Designing a nanobody against a plant BAG domain-containing protein

The target, a BAG domain-containing protein from flowering plants: MRKNSRIQSAHRAISSVTMEVDKLAEQVSAIEKSISSGIKVPEVQITTLIEMLMRQALKLDSISAEGDATSLKNLQGKRVQKCVETLDVLKISNAKVKPVIVTTKWETFDPPRALAQWEIFD

The starting binder, a nanobody (VHH): EVQLQASGGGFVQPGGSLRLSCAASGSTSNIYAIGWFRQAPGKEREFVSAIEWRGDDPSYYADSVKGRFTISRDNSKNTVYLQMNSLRAEDTATYYCAPRHLIFRSSSFDYWGQGTQVTVSS

Here is the predicted structure of the unmutated complex.
Amino acid sequence: MRKNSRIQSAHRAISSVTMEVDKLAEQVSAIEKSISSGIKVPEVQITTLIEMLMRQALKLDSISAEGDATSLKNLQGKRVQKCVETLDVLKISNAKVKPVIVTTKWETFDPPRALAQWEIFD
Amino acid sequence: EVQLQASGGGFVQPGGSLRLSCAASGSTSNIYAIGWFRQAPGKEREFVSAIEWRGDDPSYYADSVKGRFTISRDNSKNTVYLQMNSLRAEDTATYYCAPRHLIFRSSSFDYWGQGTQVTVSS
């Protein structure tokens, strides 16, 4: 007796998450382009997108995957992590969007720090 | 930095119940969710349940525990509970709680303290 139905259920669940992550990633890219063009976005747009991505991460966590489904699940988890890390950096960059070239603040040149590690530690 | 302490394990007969506690101390400002995981001897660690740390408390469950386990949070005690009902022999494992952080750490569960042993046997 095969366990194909459990593998197919995991693939379907992961596919559903993948489709949602694709849509969210497009929004992340759009925000990145807006900020890099000097256009400030509402911070709530960024934080809402982070929450939506984190919910996909928790959905992925709840999927029990075997075989090929494991690699697909892990791929989407890494995509979500990258998207959230990008948005965290973009929050900082967005707060600094000032089209007026005035250097009255001595700390205006702080770069964003966004490198999150994907390695497991402890 | 947050520290999590799991407790409440024990020996129980099939069909019985236990309630696990995960007490948080230290800073919780960067926690998005707290999750429960379990590991039986000779098996890989698996996701059991998770609850979002704030907001309207969305909860997530592995298929193997849906309908039997309930996760909850008591904000006044900074504690997450896992109510385990209708326990089965296959629920025997060491149970761990771990935080899922928002930014600057990881989008995966990555902190593992000591767990609490749950043994379900006749």

The site is helical. Target I50, M54, A57 and L58 offer a nonpolar surface edged by E51, R55, K59, D61 and S62, beside a stretch from N74 to D88. At the start, binder Y32 lies against target M54 and L58, and binder A33 against L58. Binder F47 meets target D61 and S62, and binder Y60 meets L58 and K59. Binder E52 forms a salt bridge with target R55, while binder R100 forms one with D61 and rests on M54.

Numbering is sequential along each chain, not by an antibody scheme. Every structure and outcome here is computed, and nothing has been measured. Each mutant is built on, and compared with, the incumbent, the best design so far.

1. Should the binder mutant Y32D, P58T, D110Y bind worse than the incumbent? Yes, it is predicted to bind far worse. Before, Y32 in CDR1 covers target M54 and L58, P58 in CDR2 grazes target R55, and D110 in CDR3 has no lasting partner. The mutant cannot be placed reliably, so its contacts are unknown. Trading an aromatic ring for a charge on a nonpolar patch is a plausible cost, though no replacement is tested alone.

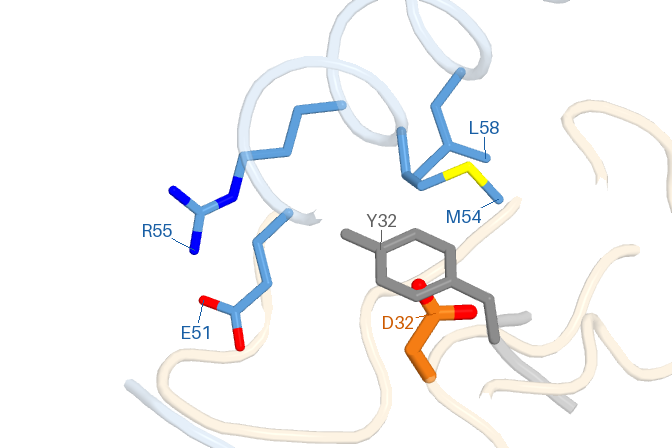
Binder Y32D near target E51, M54, R55 and L58, with the old side chain gray, the new one orange and target residues blue. These views use one predicted model apiece and draw its polar contacts as dashes; a bond that most other predictions lack is treated as absent in the text.

2. Is A33M with F109Y a favourable change to the binder? No, it is predicted to be unfavourable. A33 in CDR1 sits against target L58, and F109 in CDR3 only brushes target D61. The mutant has no dependable docking position. Methionine may be too long for the space alanine fills, but the added hydroxyl at 109 could also contribute.

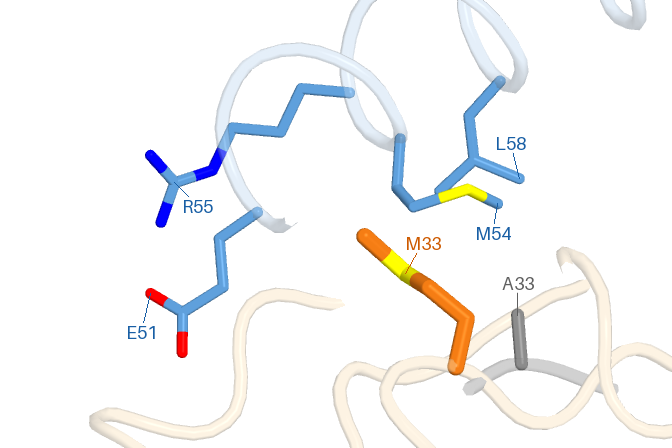
Binder A33M near target E51, M54, R55 and L58.

3. Do E52W, R100M and S108Y together help or hurt the binder? They hurt its predicted binding. E52 in CDR2 and R100 in CDR3 supply the salt bridges to target R55 and D61, while S108 has no regular contact. Neither tryptophan nor methionine can form such a bridge. The mutant's placement is uncertain, however, so the cause could be lost charge, added bulk or both.

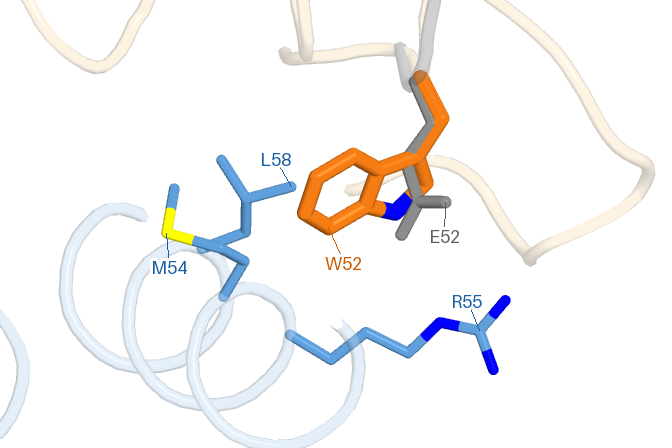
Binder E52W near target M54, R55 and L58, with the mutant laid onto the earlier design's pose.

4. Would D110L leave the binder weaker than the incumbent? No, it is predicted to bind about the same. Neither aspartate nor leucine at this CDR3 position stays in touch with the target, although the binder settles a little differently. A nonpolar side chain presumably gains nothing without a surface to cover. The starting design remains the incumbent.

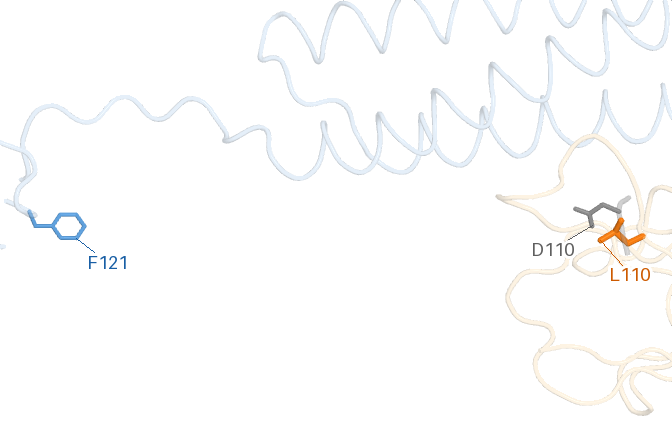
Binder D110L with target F121.

5. Is the binder pair Y32K and F104Y favourable for binding? No, the prediction is unfavourable. Y32 gives up the ring that lies on target M54 and L58, whereas F104 in CDR3 has no consistent contact to lose. No reliable complex emerges. As in mutant 1, a charge at 32 is a reasonable suspect, now of the opposite sign, but it again comes with another replacement.

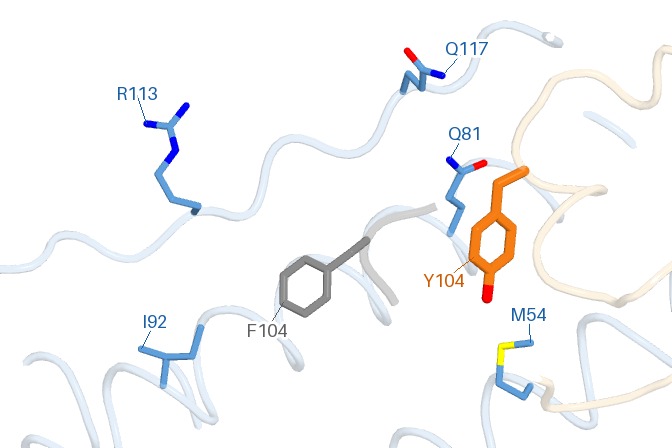
Binder F104Y with target M54, Q81, I92, R113 and Q117, the mutant laid onto the earlier design's pose.

6. Does L102V help or hurt the binder? It helps, according to the prediction. Leucine at this CDR3 position only skims target I50, M54 and V84, whereas valine sits firmly against M54. The binder repositions, and its Y32 gains a hydrogen bond to the backbone of target E51. The shorter, branched side chain may let the loop seat more snugly. This mutant becomes the incumbent.

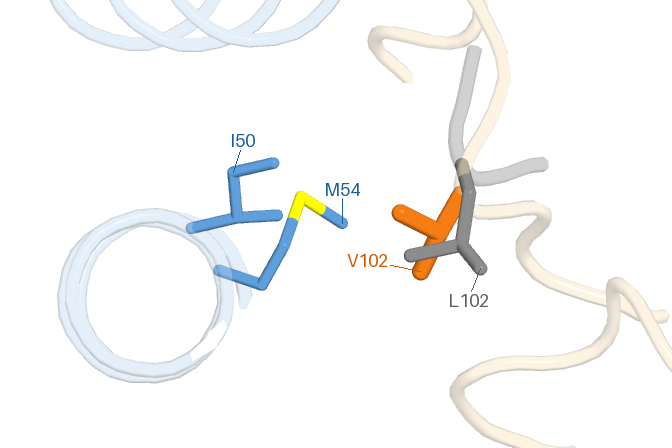
Binder L102V beside target I50 and M54.

7. Should a binder with Y32K, I103R and F104Y fall behind the incumbent? Yes, its predicted binding is far worse. In the incumbent, Y32 has its hydrogen bond to target E51 and covers M54 and L58. I103 grazes target V84 and D88, and F104 now rests on D88. Arginine might seem a good match for that aspartate, but the mutant cannot be docked with confidence. Losing the ring at 32 is again a possible cause.

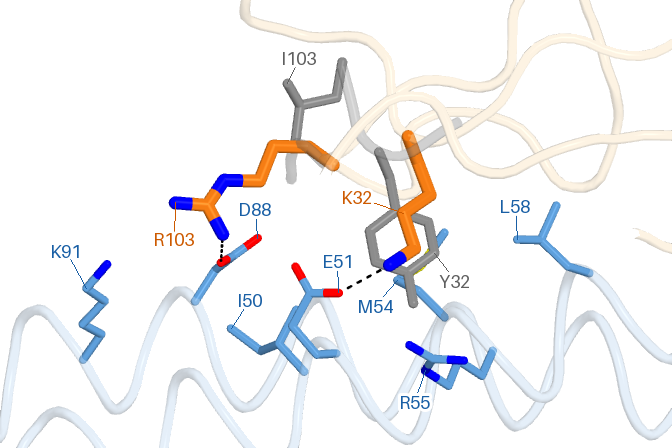
Binder Y32K and I103R with target I50, E51, M54, R55, L58, D88 and K91.

8. Is R100Y with F104W a favourable change to the binder's CDR3? Yes, it is predicted to be strongly favourable. Y100 keeps arginine's contacts with target M54 and L58, lies against D61 and exchanges the salt bridge there for a hydrogen bond. W104 meets target M54, where phenylalanine met D88. As the binder reorients, its V102 reaches target V84 and D88, and its Y32 gains I50 but loses L58 and the bond to E51. Both rings plausibly suit the nonpolar surface around M54, though their shares cannot be separated. Both pass into the new incumbent.

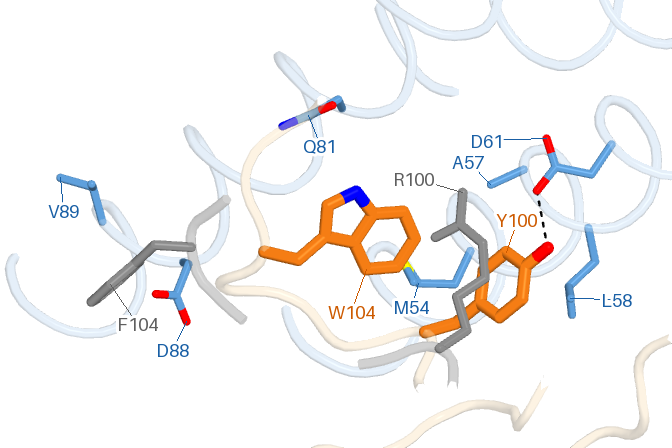
Binder R100Y and F104W with target M54, A57, L58, D61, Q81, D88 and V89.

9. Does D57G help or hurt the binder? Neither, as predicted binding is about the same. This CDR2 position makes no lasting target contact as aspartate or glycine. Binder E52 slips off target L58, apparently at little cost. The incumbent stays.

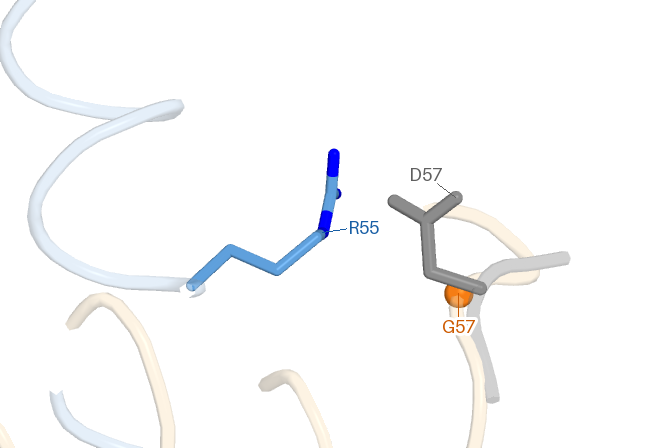
Binder D57G with target R55.

10. Is the binder mutant E52F, I103Y, F109Y expected to bind worse than the incumbent? No, about the same. F52 lies against target R55 and L58 but gives up the salt bridge. Y103 rests on target E85 and hydrogen-bonds to D88, which isoleucine only brushed, while position 109 remains unengaged. Binder A50 gains target L58, and binder R105 gains G77 and a backbone hydrogen bond to Q81. These gains may merely offset the lost charge pair, and none of the replacements is kept.

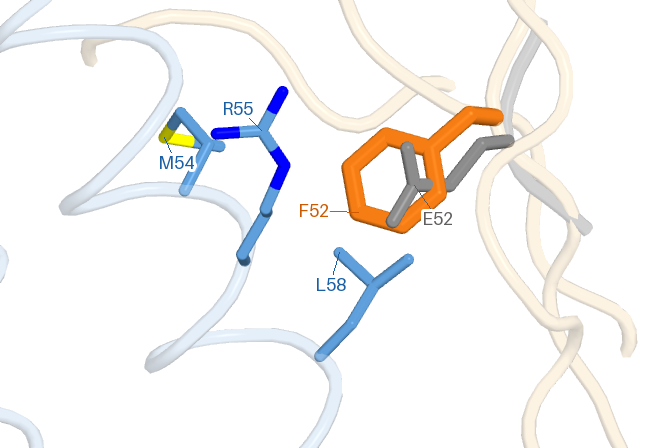
Binder E52F beside target M54, R55 and L58.

11. Is E52F with S108G favourable for the binder? No, it is predicted to be strongly unfavourable. F52 covers target M54, R55 and L58 in place of the salt bridge, and position 108 has no regular contact either way. The binder moves, and its V102 leaves target V84 and D88. New contacts elsewhere, including binder W104 with target Q81, do not compensate. Since E52F is tolerated in mutant 10, glycine may be loosening CDR3, or F52 may need different companions.

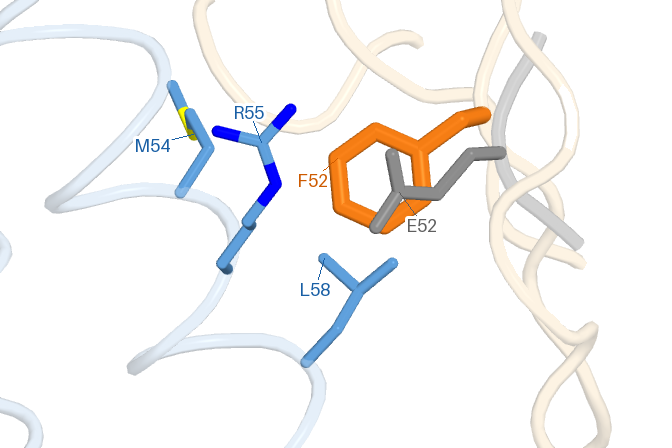
Binder E52F with target M54, R55 and L58.

12. Do E52D and R105S help or hurt the binder? They hurt predicted binding badly. Aspartate keeps the charge at 52 but is one carbon shorter, and it holds neither target R55 nor L58. In CDR3, serine grazes target Q81 much as arginine does. The visible loss is at 52, suggesting that charge needs sufficient reach, though removing the arginine may also matter.

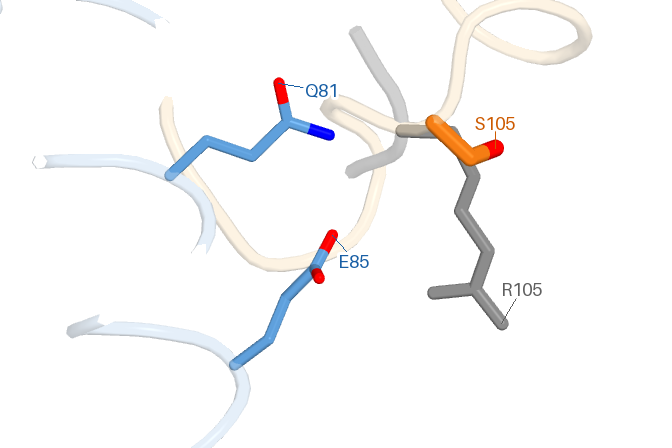
Binder R105S near target Q81 and E85.

13. Should the binder with Y100W and S106G bind worse than the incumbent? Yes, far worse in the prediction. W100 still hydrogen-bonds to target D61 and covers M54 and L58, adding A57 but no longer lying against D61. Position 106 stays unengaged. The binder shifts, and its W104 gains target V80 and Q81, but its A33 and E52 lose L58 and its V102 loses V84. The larger ring may disturb the fit, or glycine may slacken the loop.

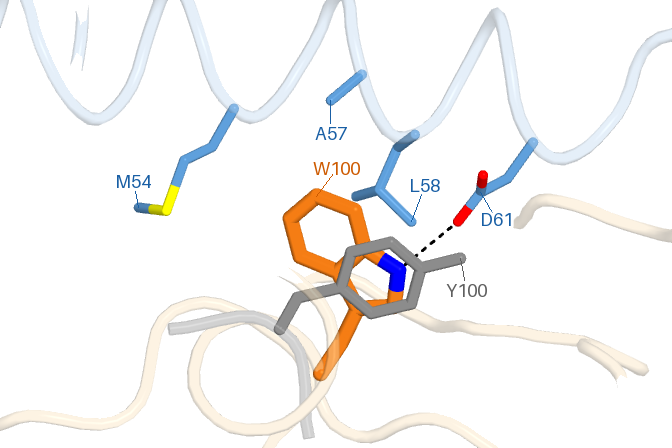
Binder Y100W with target M54, A57, L58 and D61.

14. Are Y32W and Y100F together favourable for the binder? No, they are predicted to be very unfavourable. W32 keeps target E51 and M54 but trades I50 for R55 and L58. F100 covers target M54, A57 and L58, yet lacks the hydroxyl that bonds to D61. Binder F47, E52 and V102 lose target S62, L58 and V84 respectively, while binder R105 gains a salt bridge with D88. Aromatic character alone seems insufficient at one or both positions.

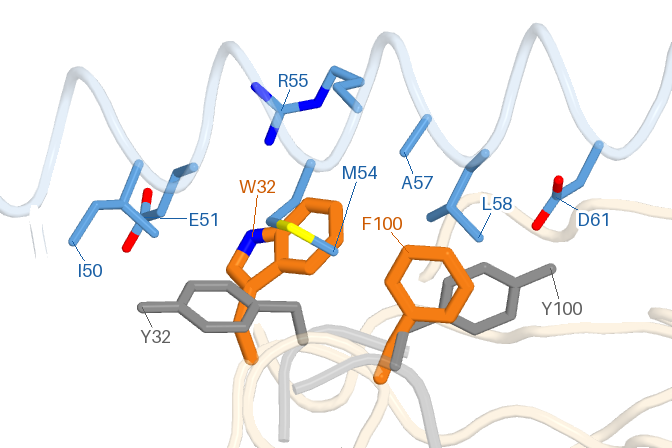
Binder Y100F and Y32W with target I50, E51, M54, R55, A57, L58 and D61.

15. Does D57W with R105D help or hurt the binder? The pair hurts predicted binding considerably. W57 reaches target R55, which aspartate does not, but D105 loses arginine's light touch on Q81, and binder V102 leaves target D88. These small changes do not readily explain the drop. One possibility is that a negative charge at 105 is unwelcome near target E85 and D88.

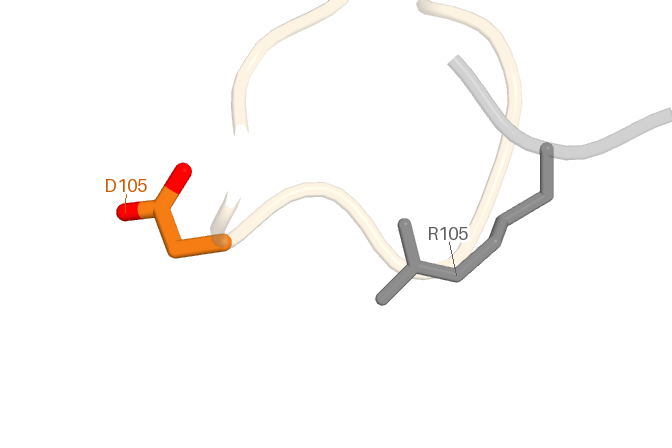
Binder R105D, with the old binder laid onto the new pose and no target residue close enough to draw.

16. Would E52F, P58E and I103Y leave the binder weaker than the incumbent? No, it is predicted to bind better. F52 lies against target E51, M54 and R55, and binder E58, replacing an unengaged proline, takes over the salt bridge to R55. Y103 rests on target E85. Binder A50 gains target L58, and binder W104 gains V80 and Q81. Compared with mutant 10, this suggests that a ring at 52 pays when another acid serves R55, although the two mutants also differ at 109. All three replacements enter the new incumbent.

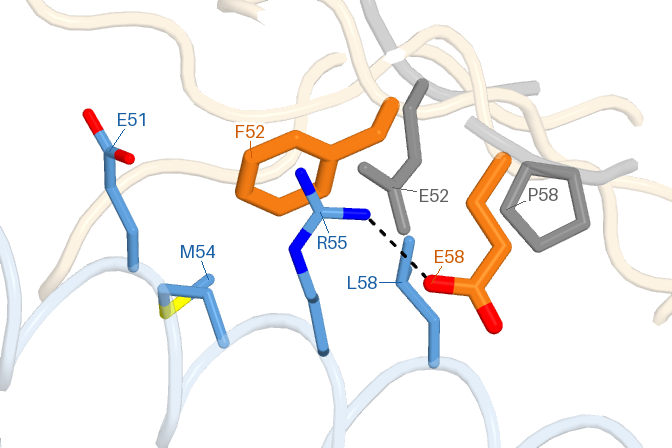
Binder E52F and P58E with target E51, M54, R55 and L58.

17. Is Y100N a favourable replacement in the binder? No, it is predicted to be strongly unfavourable. Asparagine retains target M54 but loses L58 and D61, including the hydrogen bond. Binder F47, Y103 and W104 also lose target S62, E85 and V80 respectively. This lone replacement shows how much depends on position 100, probably because tyrosine spans the nonpolar patch and still reaches D61.

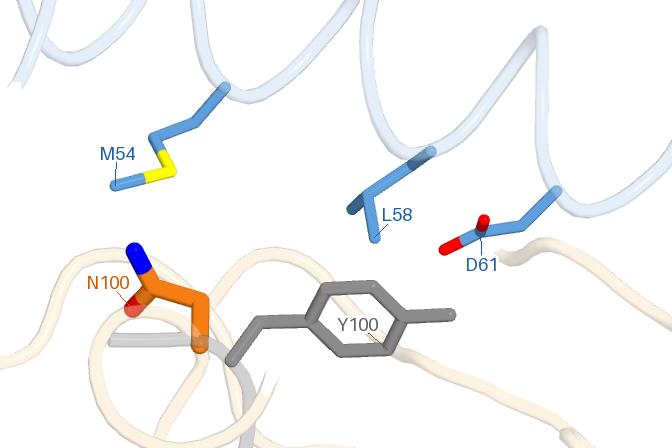
Binder Y100N near target M54, L58 and D61.

18. Do Y32H, Y103A and R105A help or hurt the binder? They hurt predicted binding substantially. H32 keeps target I50, E51 and M54 and adds a hydrogen bond to E51. The alanines, however, give up Y103's contact with target E85 and R105's with G77, K78 and Q81. Other contacts rearrange, with binder A33 losing target L58 and binder W104 losing A57. Stripping CDR3 of these long side chains is the likeliest cost, though histidine is not cleared.

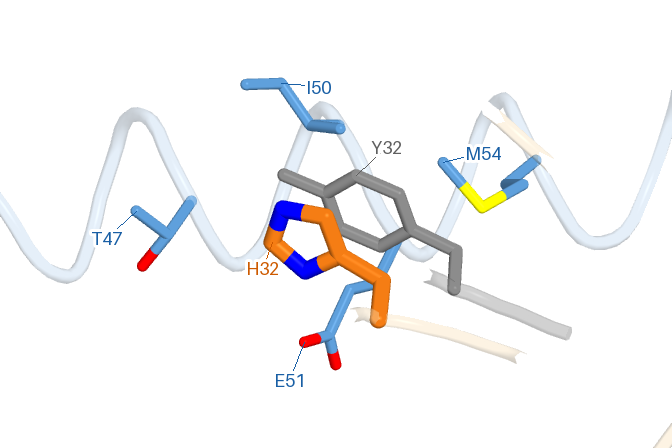
Binder Y32H with target T47, I50, E51 and M54.

The best design overall is mutant 16, carrying E52F, P58E, R100Y, L102V, I103Y and F104W. It has a confidently modelled interface and is predicted to bind far better than the start.

Its sequence: EVQLQASGGGFVQPGGSLRLSCAASGSTSNIYAIGWFRQAPGKEREFVSAIFWRGDDESYYADSVKGRFTISRDNSKNTVYLQMNSLRAEDTATYYCAPYHVYWRSSSFDYWGQGTQVTVSS

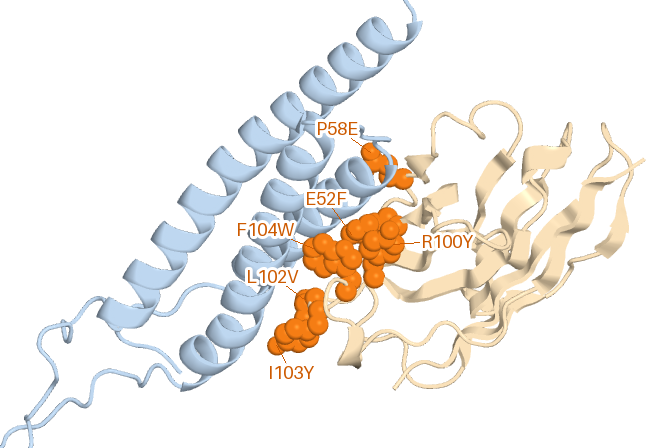
The whole final complex, with the target pale blue, the binder pale orange and side chains that differ from the start as orange spheres.

The predictions favor a binder that covers target M54 and L58 with rings and small nonpolar side chains while pairing with the charges at the rim. Binder Y100 has the clearest support, spanning both residues and hydrogen-bonding to target D61. Binder Y32, F52 and W104 surround M54, the small A33 and A50 meet L58, and framework F47 and Y60 cover the edge from K59 to S62. Target R55 appears to want an acid within reach, either glutamate at binder 52 or, with phenylalanine there, glutamate at 58. Along target G77 to D88, the predictions favor a compact V102 beside the larger Y103, W104 and R105.

They disfavor a short polar residue at binder 100. On weaker evidence, because these replacements come in combinations, they also argue against replacing Y32 or R105, enlarging A33, putting phenylalanine or tryptophan at 100, leaving target R55 unpaired, and placing glycine at binder 106 or 108. The lone replacements at binder 57 and 110, which make no lasting contact, offer no predicted gain.